The target was a DUF2513 domain-containing protein from Thalassospira. Its binding site consisted of loops and short stretches of strand, where nonpolar side chains lay among asparagines and charged residues.

Target sequence: MVLNLFVGRRDSMHRDDSYLRDLLMEIEDSPDIVFITRRPLSASAELKKQNHHLELLCDCGFLARVNDNAYRLTSAGHDFTQALRNETIWSKTRSKVAEAGGYVTLEILSTIAIGYLKQEISKATGLTL

The binder was an 89-residue miniprotein that met this site with two helices.

Starting sequence: SPNLTPEDKEKQKEIKKLEKKAKELNKIGNELDAEEYYLIQKIKEYYKELGDPEESEKQVKKLKKKYAKKLDEDIEEQKEPYRQIGKLQ

Co-folded model of the target and the binder:
């Protein structure tokens, strides 16, 4: 049992952006209108990680809490997920985060990804977005 | 509600009823999780006294399989109230 080695460290319960991307796509692809989670007394590490990311997405407005353990994807969440689905945009977004020091807020992450999506659309259409 | 039509008021009442049903099903799931946790601790305690960690792990695995079925069924039941809410909206 490793105790207190992680006090003040950022890597415990830190946001995992690849996981967050996969989670958003899973929620959007589901035929169900809500994503249902569980919070057992002895949760697996994977379930704890999922619940942590659900709350982060909710805090930023990409998910809305429908009930104690149920979330729906918001309009902003759909927009963010659309940007993240594109592998080129995802790669560019990760590179930009690395240039910024390796960590940005979730709000900034979404701004970067959506910005690249707008750039790709502008190239394809000739419109200024 | 003074700003809602009679039809809108009826939809709001039904939505609240469905949300309550989903919350009750979630509570049942939480109770199943707590029951499973308690029984796992009792199994581990018993076989620790016997010095048989292999049998302890076997019995915990068997219990988790039984509860996984019950918990999966509860999750599936929770989806139906939300589907009905979606039809009303």
């Amino acid at each position: 049992m490793v105790l207190n080695l992680f006090v003040g460290r950022r890597d415990s319960m830190h946001r995992d952006d690849s996981y967050l991307r996969d989670l958003l796509m899973e929620i959007e692809d589901s035929p169900d209108i809500v994503f249902i989670t569980r919070r057992p007394l002895s949760a697996s590490a994977e379930l704890k990680k999922q619940n942590h990311h659900l709350e982060l997405l909710c805090d930023c407005g990409f998910l809305a809490r429908v009930n104690d353990n149920a979330y729906r994807l918001t309009s902003a969440g759909h927009d963010f997920t659309q940007a993240l689905r594109n592998e080129t945009i995802w790669s560019k977004t990760r590179s930009k985060v690395a240039e910024a020091g390796g960590y940005v807020t979730l709000e900034i992450l979404s701004t970067i990804a959506i910005g690249y999506l707008k750039q790709e659309i502008s190239k394809a259409t000739g419109l200024t977005l | 509600s003074p700003n809602l039509t009679p039809e809108d008021k009826e939809k709001q009442k039904e939505i609240k009823k469905l949300e309550k049903k989903a919350k009750e099903l979630n509570k049942i799931g939480n109770e199943l999780d707590a029951e499973e946790y308690y029984l796992i601790q009792k199994i581990k305690e018993y076989y620790k006294e016997l010095g048989d960690p292999e049998e302890s792990e076997k019995q915990v695995k068997k219990l988790k399989k039984k509860y996984a079925k019950k918990l999966d069924e509860d999750i599936e039941e929770q989806k139906e109230p939300y589907r009905q809410i979606g039809k009303l909206q």

All structures and outcomes described here were predicted by computation, and none was measured. Every substitution was made in the binder.

## Candidate 1: position 26

Asparagine 26 was changed to aspartate. In the first helix, the asparagine had rested against the target's Asn69 and hydrogen-bonded to it. On this prediction, binding would be about the same, so the starting design was retained. Asp26 kept both contacts, as suited a polar side chain of nearly identical shape.

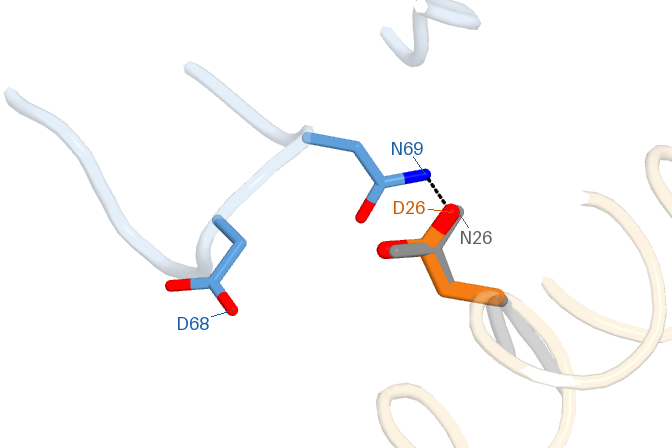
Asparagine 26 to aspartate near the target's Asp68 and Asn69, with the old side chain gray, the new one orange and target residues blue. The close-ups each come from a single predicted structure, whose polar contacts are dashed; the text follows the consensus of the predictions, so the two can differ.

## Candidate 2: positions 26 and 74

Asparagine 26 to aspartate was paired with aspartate 74 to asparagine. Asp74, in the second helix, had formed a salt bridge with the target's Arg38. The modelled grip tightened, and this became the best design so far. Asp26 still bonded to the target's Asn69, while Asn74 made no lasting contact. Since Asp26 alone had changed little, the gain seemed to require Asn74, although the contacts did not explain why.

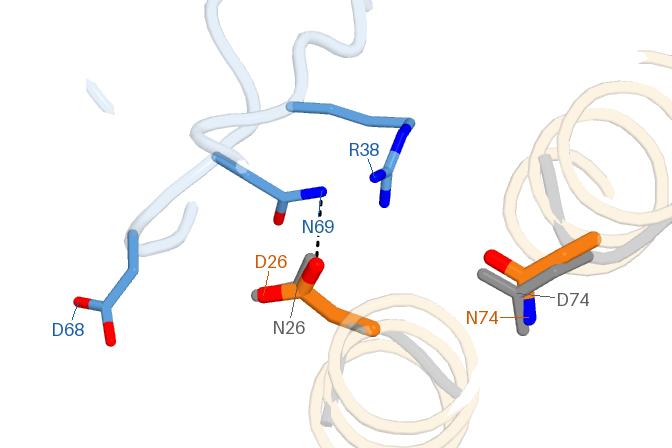
Asparagine 26 to aspartate and aspartate 74 to asparagine, with the target's Arg38, Asp68 and Asn69.

## Candidate 3: position 82

Tyrosine 82 was changed to phenylalanine. From the second helix, the tyrosine had touched the target's Val34, Ile36, Val66 and Ala70 and hydrogen-bonded to its Asn67. Relative to the best design so far, the substitution weakened the predicted association and was dropped. Phe82 occupied much the same patch but could not form the bond, and the binder's Glu19 also lost its backbone hydrogen bond to that asparagine. The hydroxyl probably helped fix the ring's position.

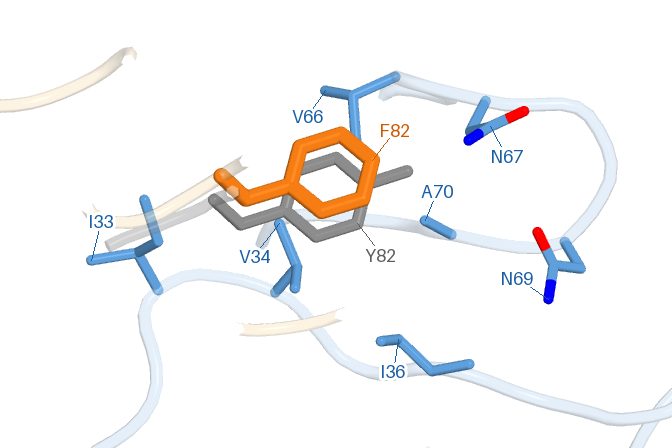
Tyrosine 82 to phenylalanine, with target residues including Val34, Val66 and Asn67.

## Candidate 4: position 71

Leucine 71, which lay in the second helix against the target's Arg38, was changed to arginine. What followed was impaired binding in the model, and leucine stayed. Arg71 still touched the target's arginine, but the neighboring positive charges probably repelled each other.

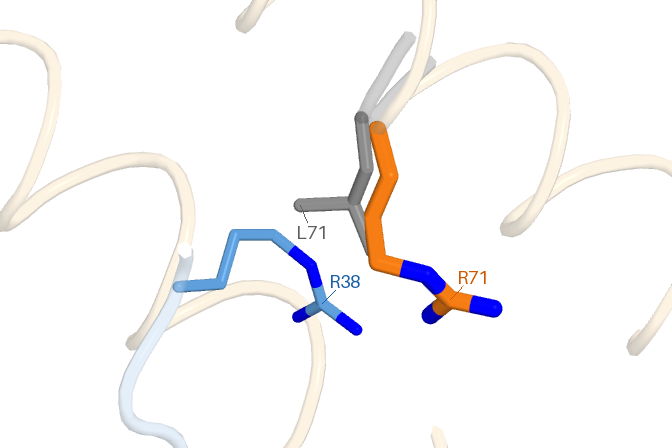
Leucine 71 to arginine beside the target's Arg38.

## Candidate 5: positions 22 and 75

Alanine 22 to methionine accompanied isoleucine 75 to alanine. Ala22 had grazed the target's Asn67 from the first helix, while Ile75 had leaned on its Ile36 and Arg38 from the second. Binding was predicted to be little different, and neither substitution was kept. Met22 remained marginal, and Ala75 only brushed the target's Ile36. The binder's Glu19 lost its bond, but its Asn30 gained contacts with the target's Arg39 backbone and Pro40, so gains may have offset losses.

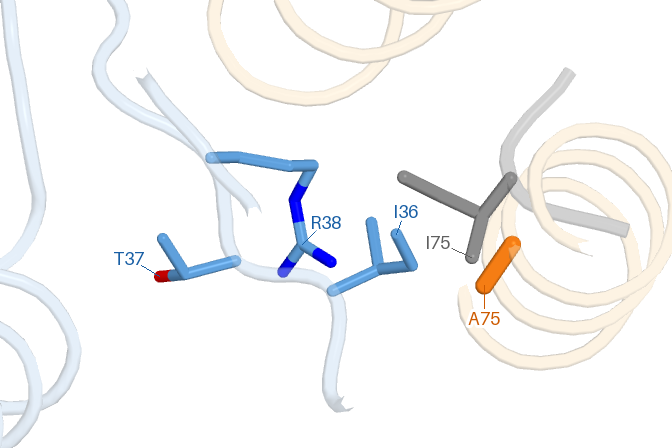
Isoleucine 75 to alanine, with the target's Ile36, Thr37 and Arg38.

## Candidate 6: position 71

Leucine 71, the neighbor of the target's Arg38, was changed to glutamate. The computed grip loosened, and the candidate was set aside. Glu71 had nevertheless kept the contact and added a salt bridge. Because either charge fared worse than leucine, nonpolar packing appeared to matter more here than charge pairing.

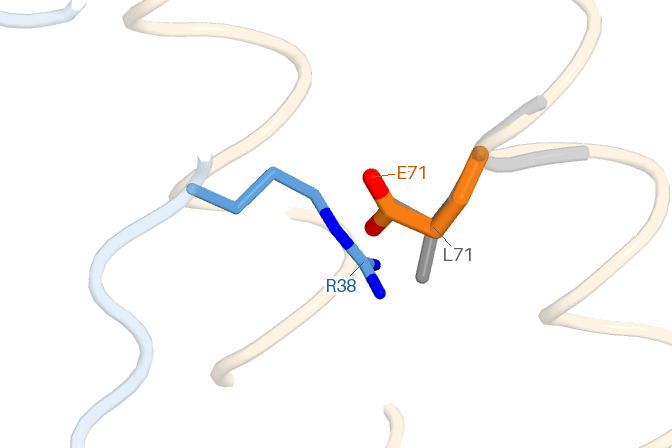
Leucine 71 to glutamate beside the target's Arg38.

## Candidate 7: positions 23 and 82

Lysine 23 to serine was combined with tyrosine 82 to valine. Lys23, in the first helix, had skimmed the target's Asn67 and Asp68, while Tyr82 had covered the nonpolar patch and bonded to the target's Asn67. Together they weakened the predicted association and were not retained. Ser23 made no stable contact. Val82 reached the patch without the hydrogen bond, and the binder's Glu19 and Gln78 lost theirs too. This fitted a need for tyrosine, though the serine may have contributed.

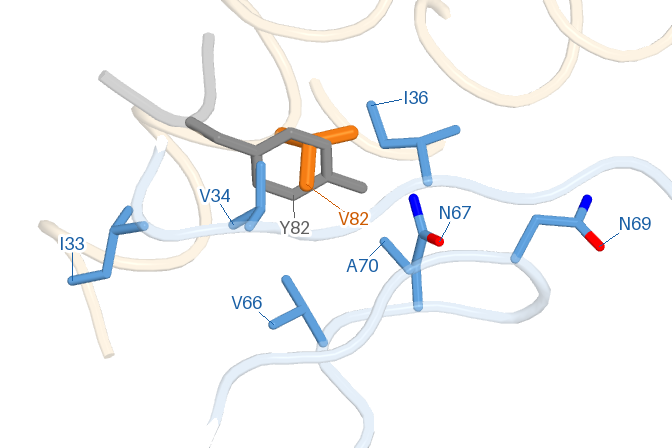
Tyrosine 82 to valine, with target residues including Val34, Ile36 and Asn67.

## Candidate 8: position 79

Lysine 79, a second-helix residue salt-bridged to the target's Asp32, was changed to leucine. The model showed little net effect on binding, and lysine remained. Leu79 touched the target's Asp32 and Ile36, while the binder's Lys23 gained a salt bridge to the target's Asp68. These contacts perhaps compensated for the lost charge pair.

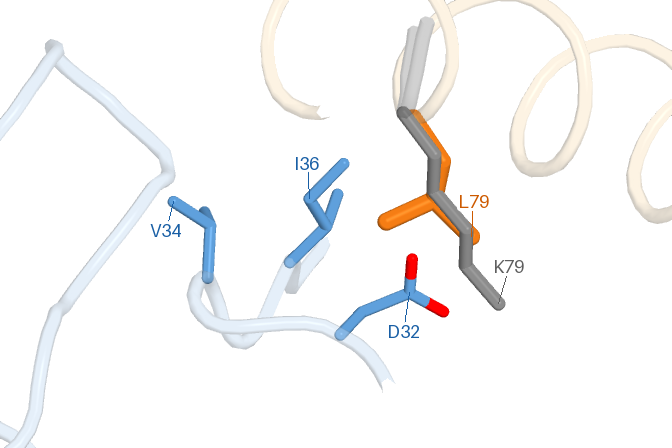
Lysine 79 to leucine, with the target's Asp32, Val34 and Ile36.

## Candidate 9: position 86

Glycine 86, late in the second helix and scarcely touching the target's Ile33, was changed to glutamate. On this prediction, binding would be much the same, and the substitution was not adopted. Glu86 settled against that isoleucine, but a charged side chain presumably gained little from a nonpolar partner.

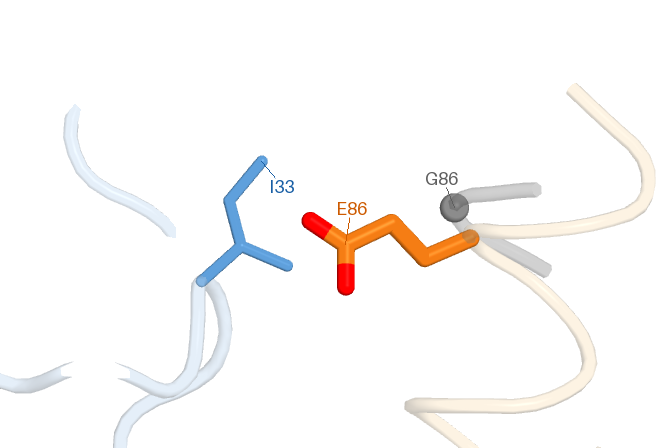
Glycine 86 to glutamate beside the target's Ile33.

## Candidate 10: position 26

Aspartate 26, hydrogen-bonded to the target's Asn69, was changed to leucine. The predicted grip loosened greatly, so aspartate stayed. Leu26 lay against the target's Asp68 and Asn69 but could bond to neither. Covering polar groups without replacing their bonds to water is costly, which likely contributed.

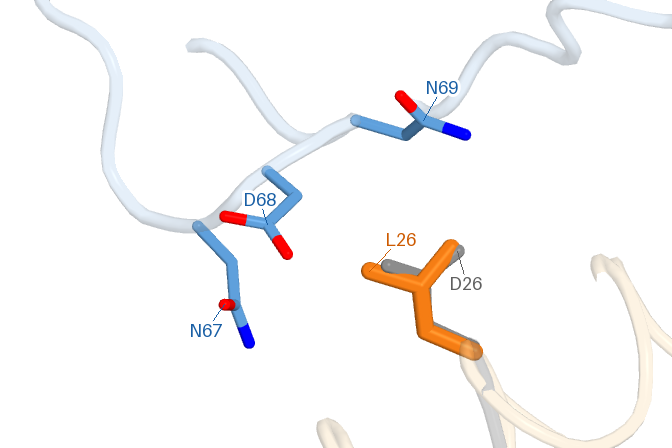
Aspartate 26 to leucine near the target's Asn67, Asp68 and Asn69, with the old binder superimposed on the new pose.

## Candidate 11: position 29

Glycine 29, in the first helix and without a persistent target contact, was changed to tryptophan. This greatly strengthened the predicted association, and the candidate became the best design so far. Trp29 lay against the target's Arg38 and Pro40. The binder's Asp33 exchanged its salt bridge to that arginine for a hydrogen bond to the backbone of the target's Leu41, a residue the binder's Tyr37 now touched as well. The broad ring probably filled unused space along the loop, outweighing packing lost by the binder's Leu71 and Gln78.

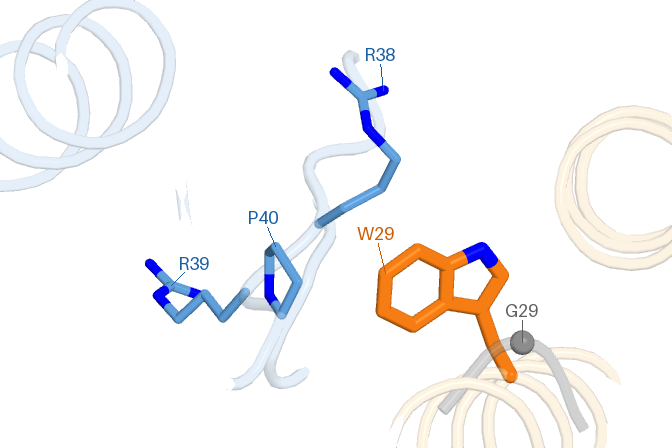
Glycine 29 to tryptophan, with the target's Arg38, Arg39 and Pro40.

## Candidate 12: position 4

Leucine 4, in a binder loop with no regular target contact, was changed to glutamate. Essentially no change in computed binding followed, and leucine was kept. Glu4 likewise found no partner, which probably explained the indifference.

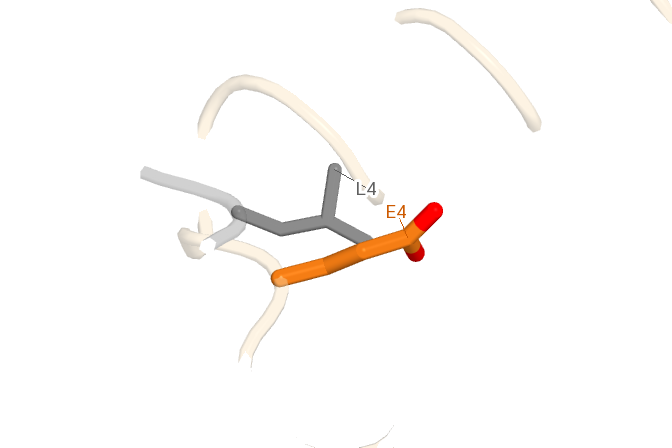
Leucine 4 to glutamate, with no target residue near enough to be drawn.

## Candidate 13: positions 83 and 86

Arginine 83 to glycine was joined by glycine 86 to lysine. The original second-helix residues had lightly touched the target's Asp32 and Ile33, respectively. The pair was predicted to make binding far weaker and was discarded. Gly83 lost contact, whereas Lys86 met the target's Ile33 and bonded to its Pro31 backbone. The binder's Glu19 and Gln78 lost their hydrogen bonds. Glycine at 83 may have destabilized the helix, but neither substitution was tried alone.

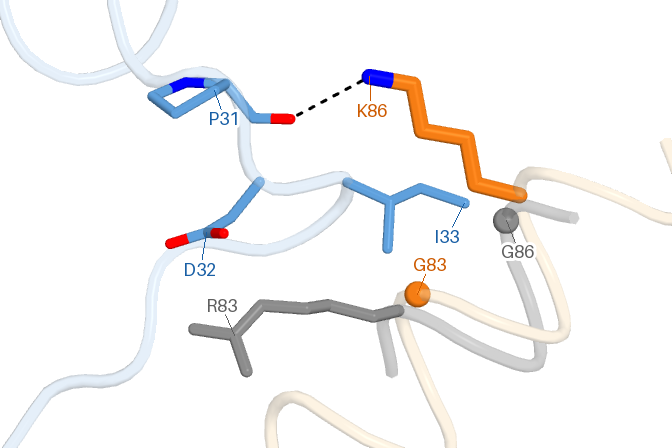
Arginine 83 to glycine and glycine 86 to lysine, with the target's Pro31, Asp32 and Ile33.

## Candidate 14: positions 22 and 79

Alanine 22 to glycine came with lysine 79 to glutamate. Ala22 had grazed the target's Asn67, and Lys79 its Asp32 and Ile36. The modelled grip slackened sharply, and neither was carried forward. Gly22 kept only a slight contact, Glu79 brought negative charge near the target's Asp32, and the binder's Glu19 and Gln78 again lost their bonds. Repulsion, a more flexible helix or both could have been responsible.

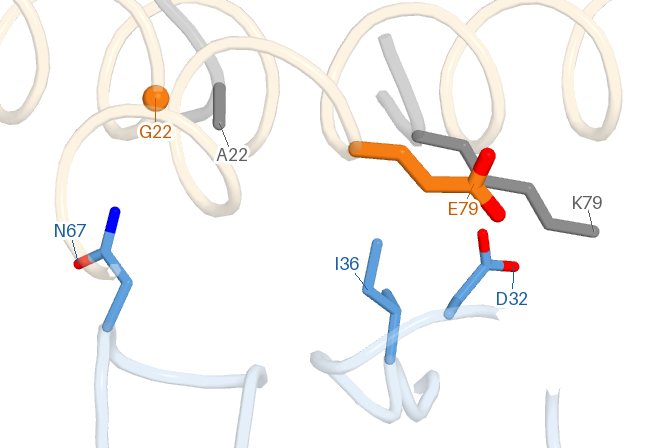
Alanine 22 to glycine and lysine 79 to glutamate, with the target's Asp32, Ile36 and Asn67.

## Candidate 15: position 75

Isoleucine 75, seated against the target's Ile36 and Arg38, was changed to tryptophan. Relative to the best design so far, the predicted association was much weaker, and isoleucine stayed. Trp75 touched the same partners, but the binder's Glu19 and Gln78 lost their bonds, and its Asp26 no longer nestled against the target's Asn69. The bulky ring may have nudged the binder out of alignment.

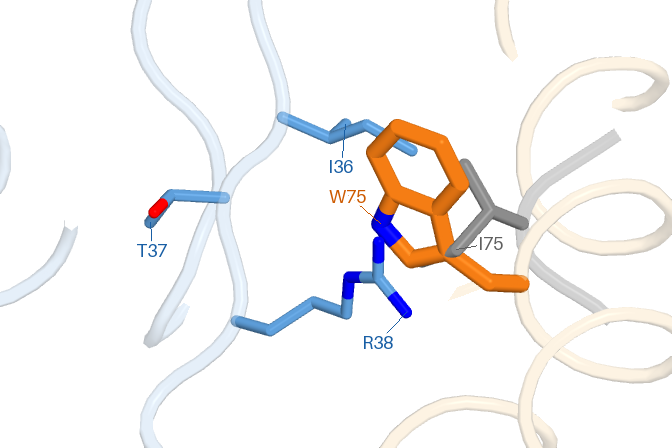
Isoleucine 75 to tryptophan, with the target's Ile36, Thr37 and Arg38.

## Candidate 16: position 26

Aspartate 26, which touched and bonded to the target's Asn69, was changed to glutamine. Predicted binding was impaired, and aspartate was retained. Gln26 preserved both interactions, so the contacts alone offered no explanation. Its longer, more flexible side chain may have been costlier to hold in place.

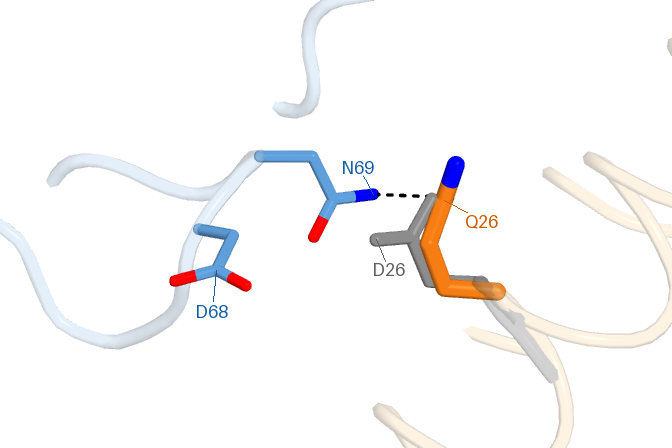
Aspartate 26 to glutamine, with the target's Asp68 and Asn69.

## The resulting design

The best design overall was candidate 11, predicted to bind far better than the start through a confidently modelled interface. It carried asparagine 26 to aspartate, glycine 29 to tryptophan and aspartate 74 to asparagine.

Final sequence: SPNLTPEDKEKQKEIKKLEKKAKELDKIWNELDAEEYYLIQKIKEYYKELGDPEESEKQVKKLKKKYAKKLDENIEEQKEPYRQIGKLQ

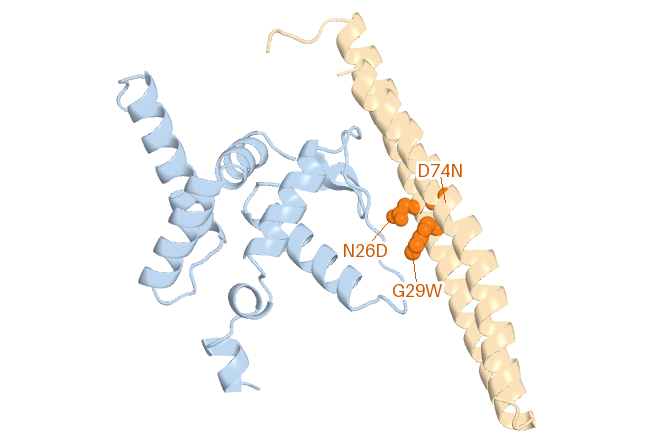
The final complex, with the target pale blue, the binder pale orange and the substituted side chains as orange spheres.

On the binder's first helix, the predictions favored a large aromatic side chain at 29 against the target's Arg38 and Pro40, and a short polar one at 26 bonded to its Asn69. The binder's Asp33 and Tyr37 extended the interface along the target's loop. On the second helix, they favored tyrosine at 82, which combined nonpolar packing with a bond to the target's Asn67, a side chain of modest size at 75 and, alongside Asp26, asparagine at 74.

They disfavored leucine or glutamine at 26, tryptophan at 75, loss of the hydroxyl at 82 and, at least before Trp29 was added, either charge at 71. Both pairs that introduced a helical glycine also fared badly. Many candidates with weaker predicted binding had lost the hydrogen bonds made by the binder's Glu19 or Gln78, suggesting that added contacts served best when those links to the target's Asn67 and Asn69 stayed intact.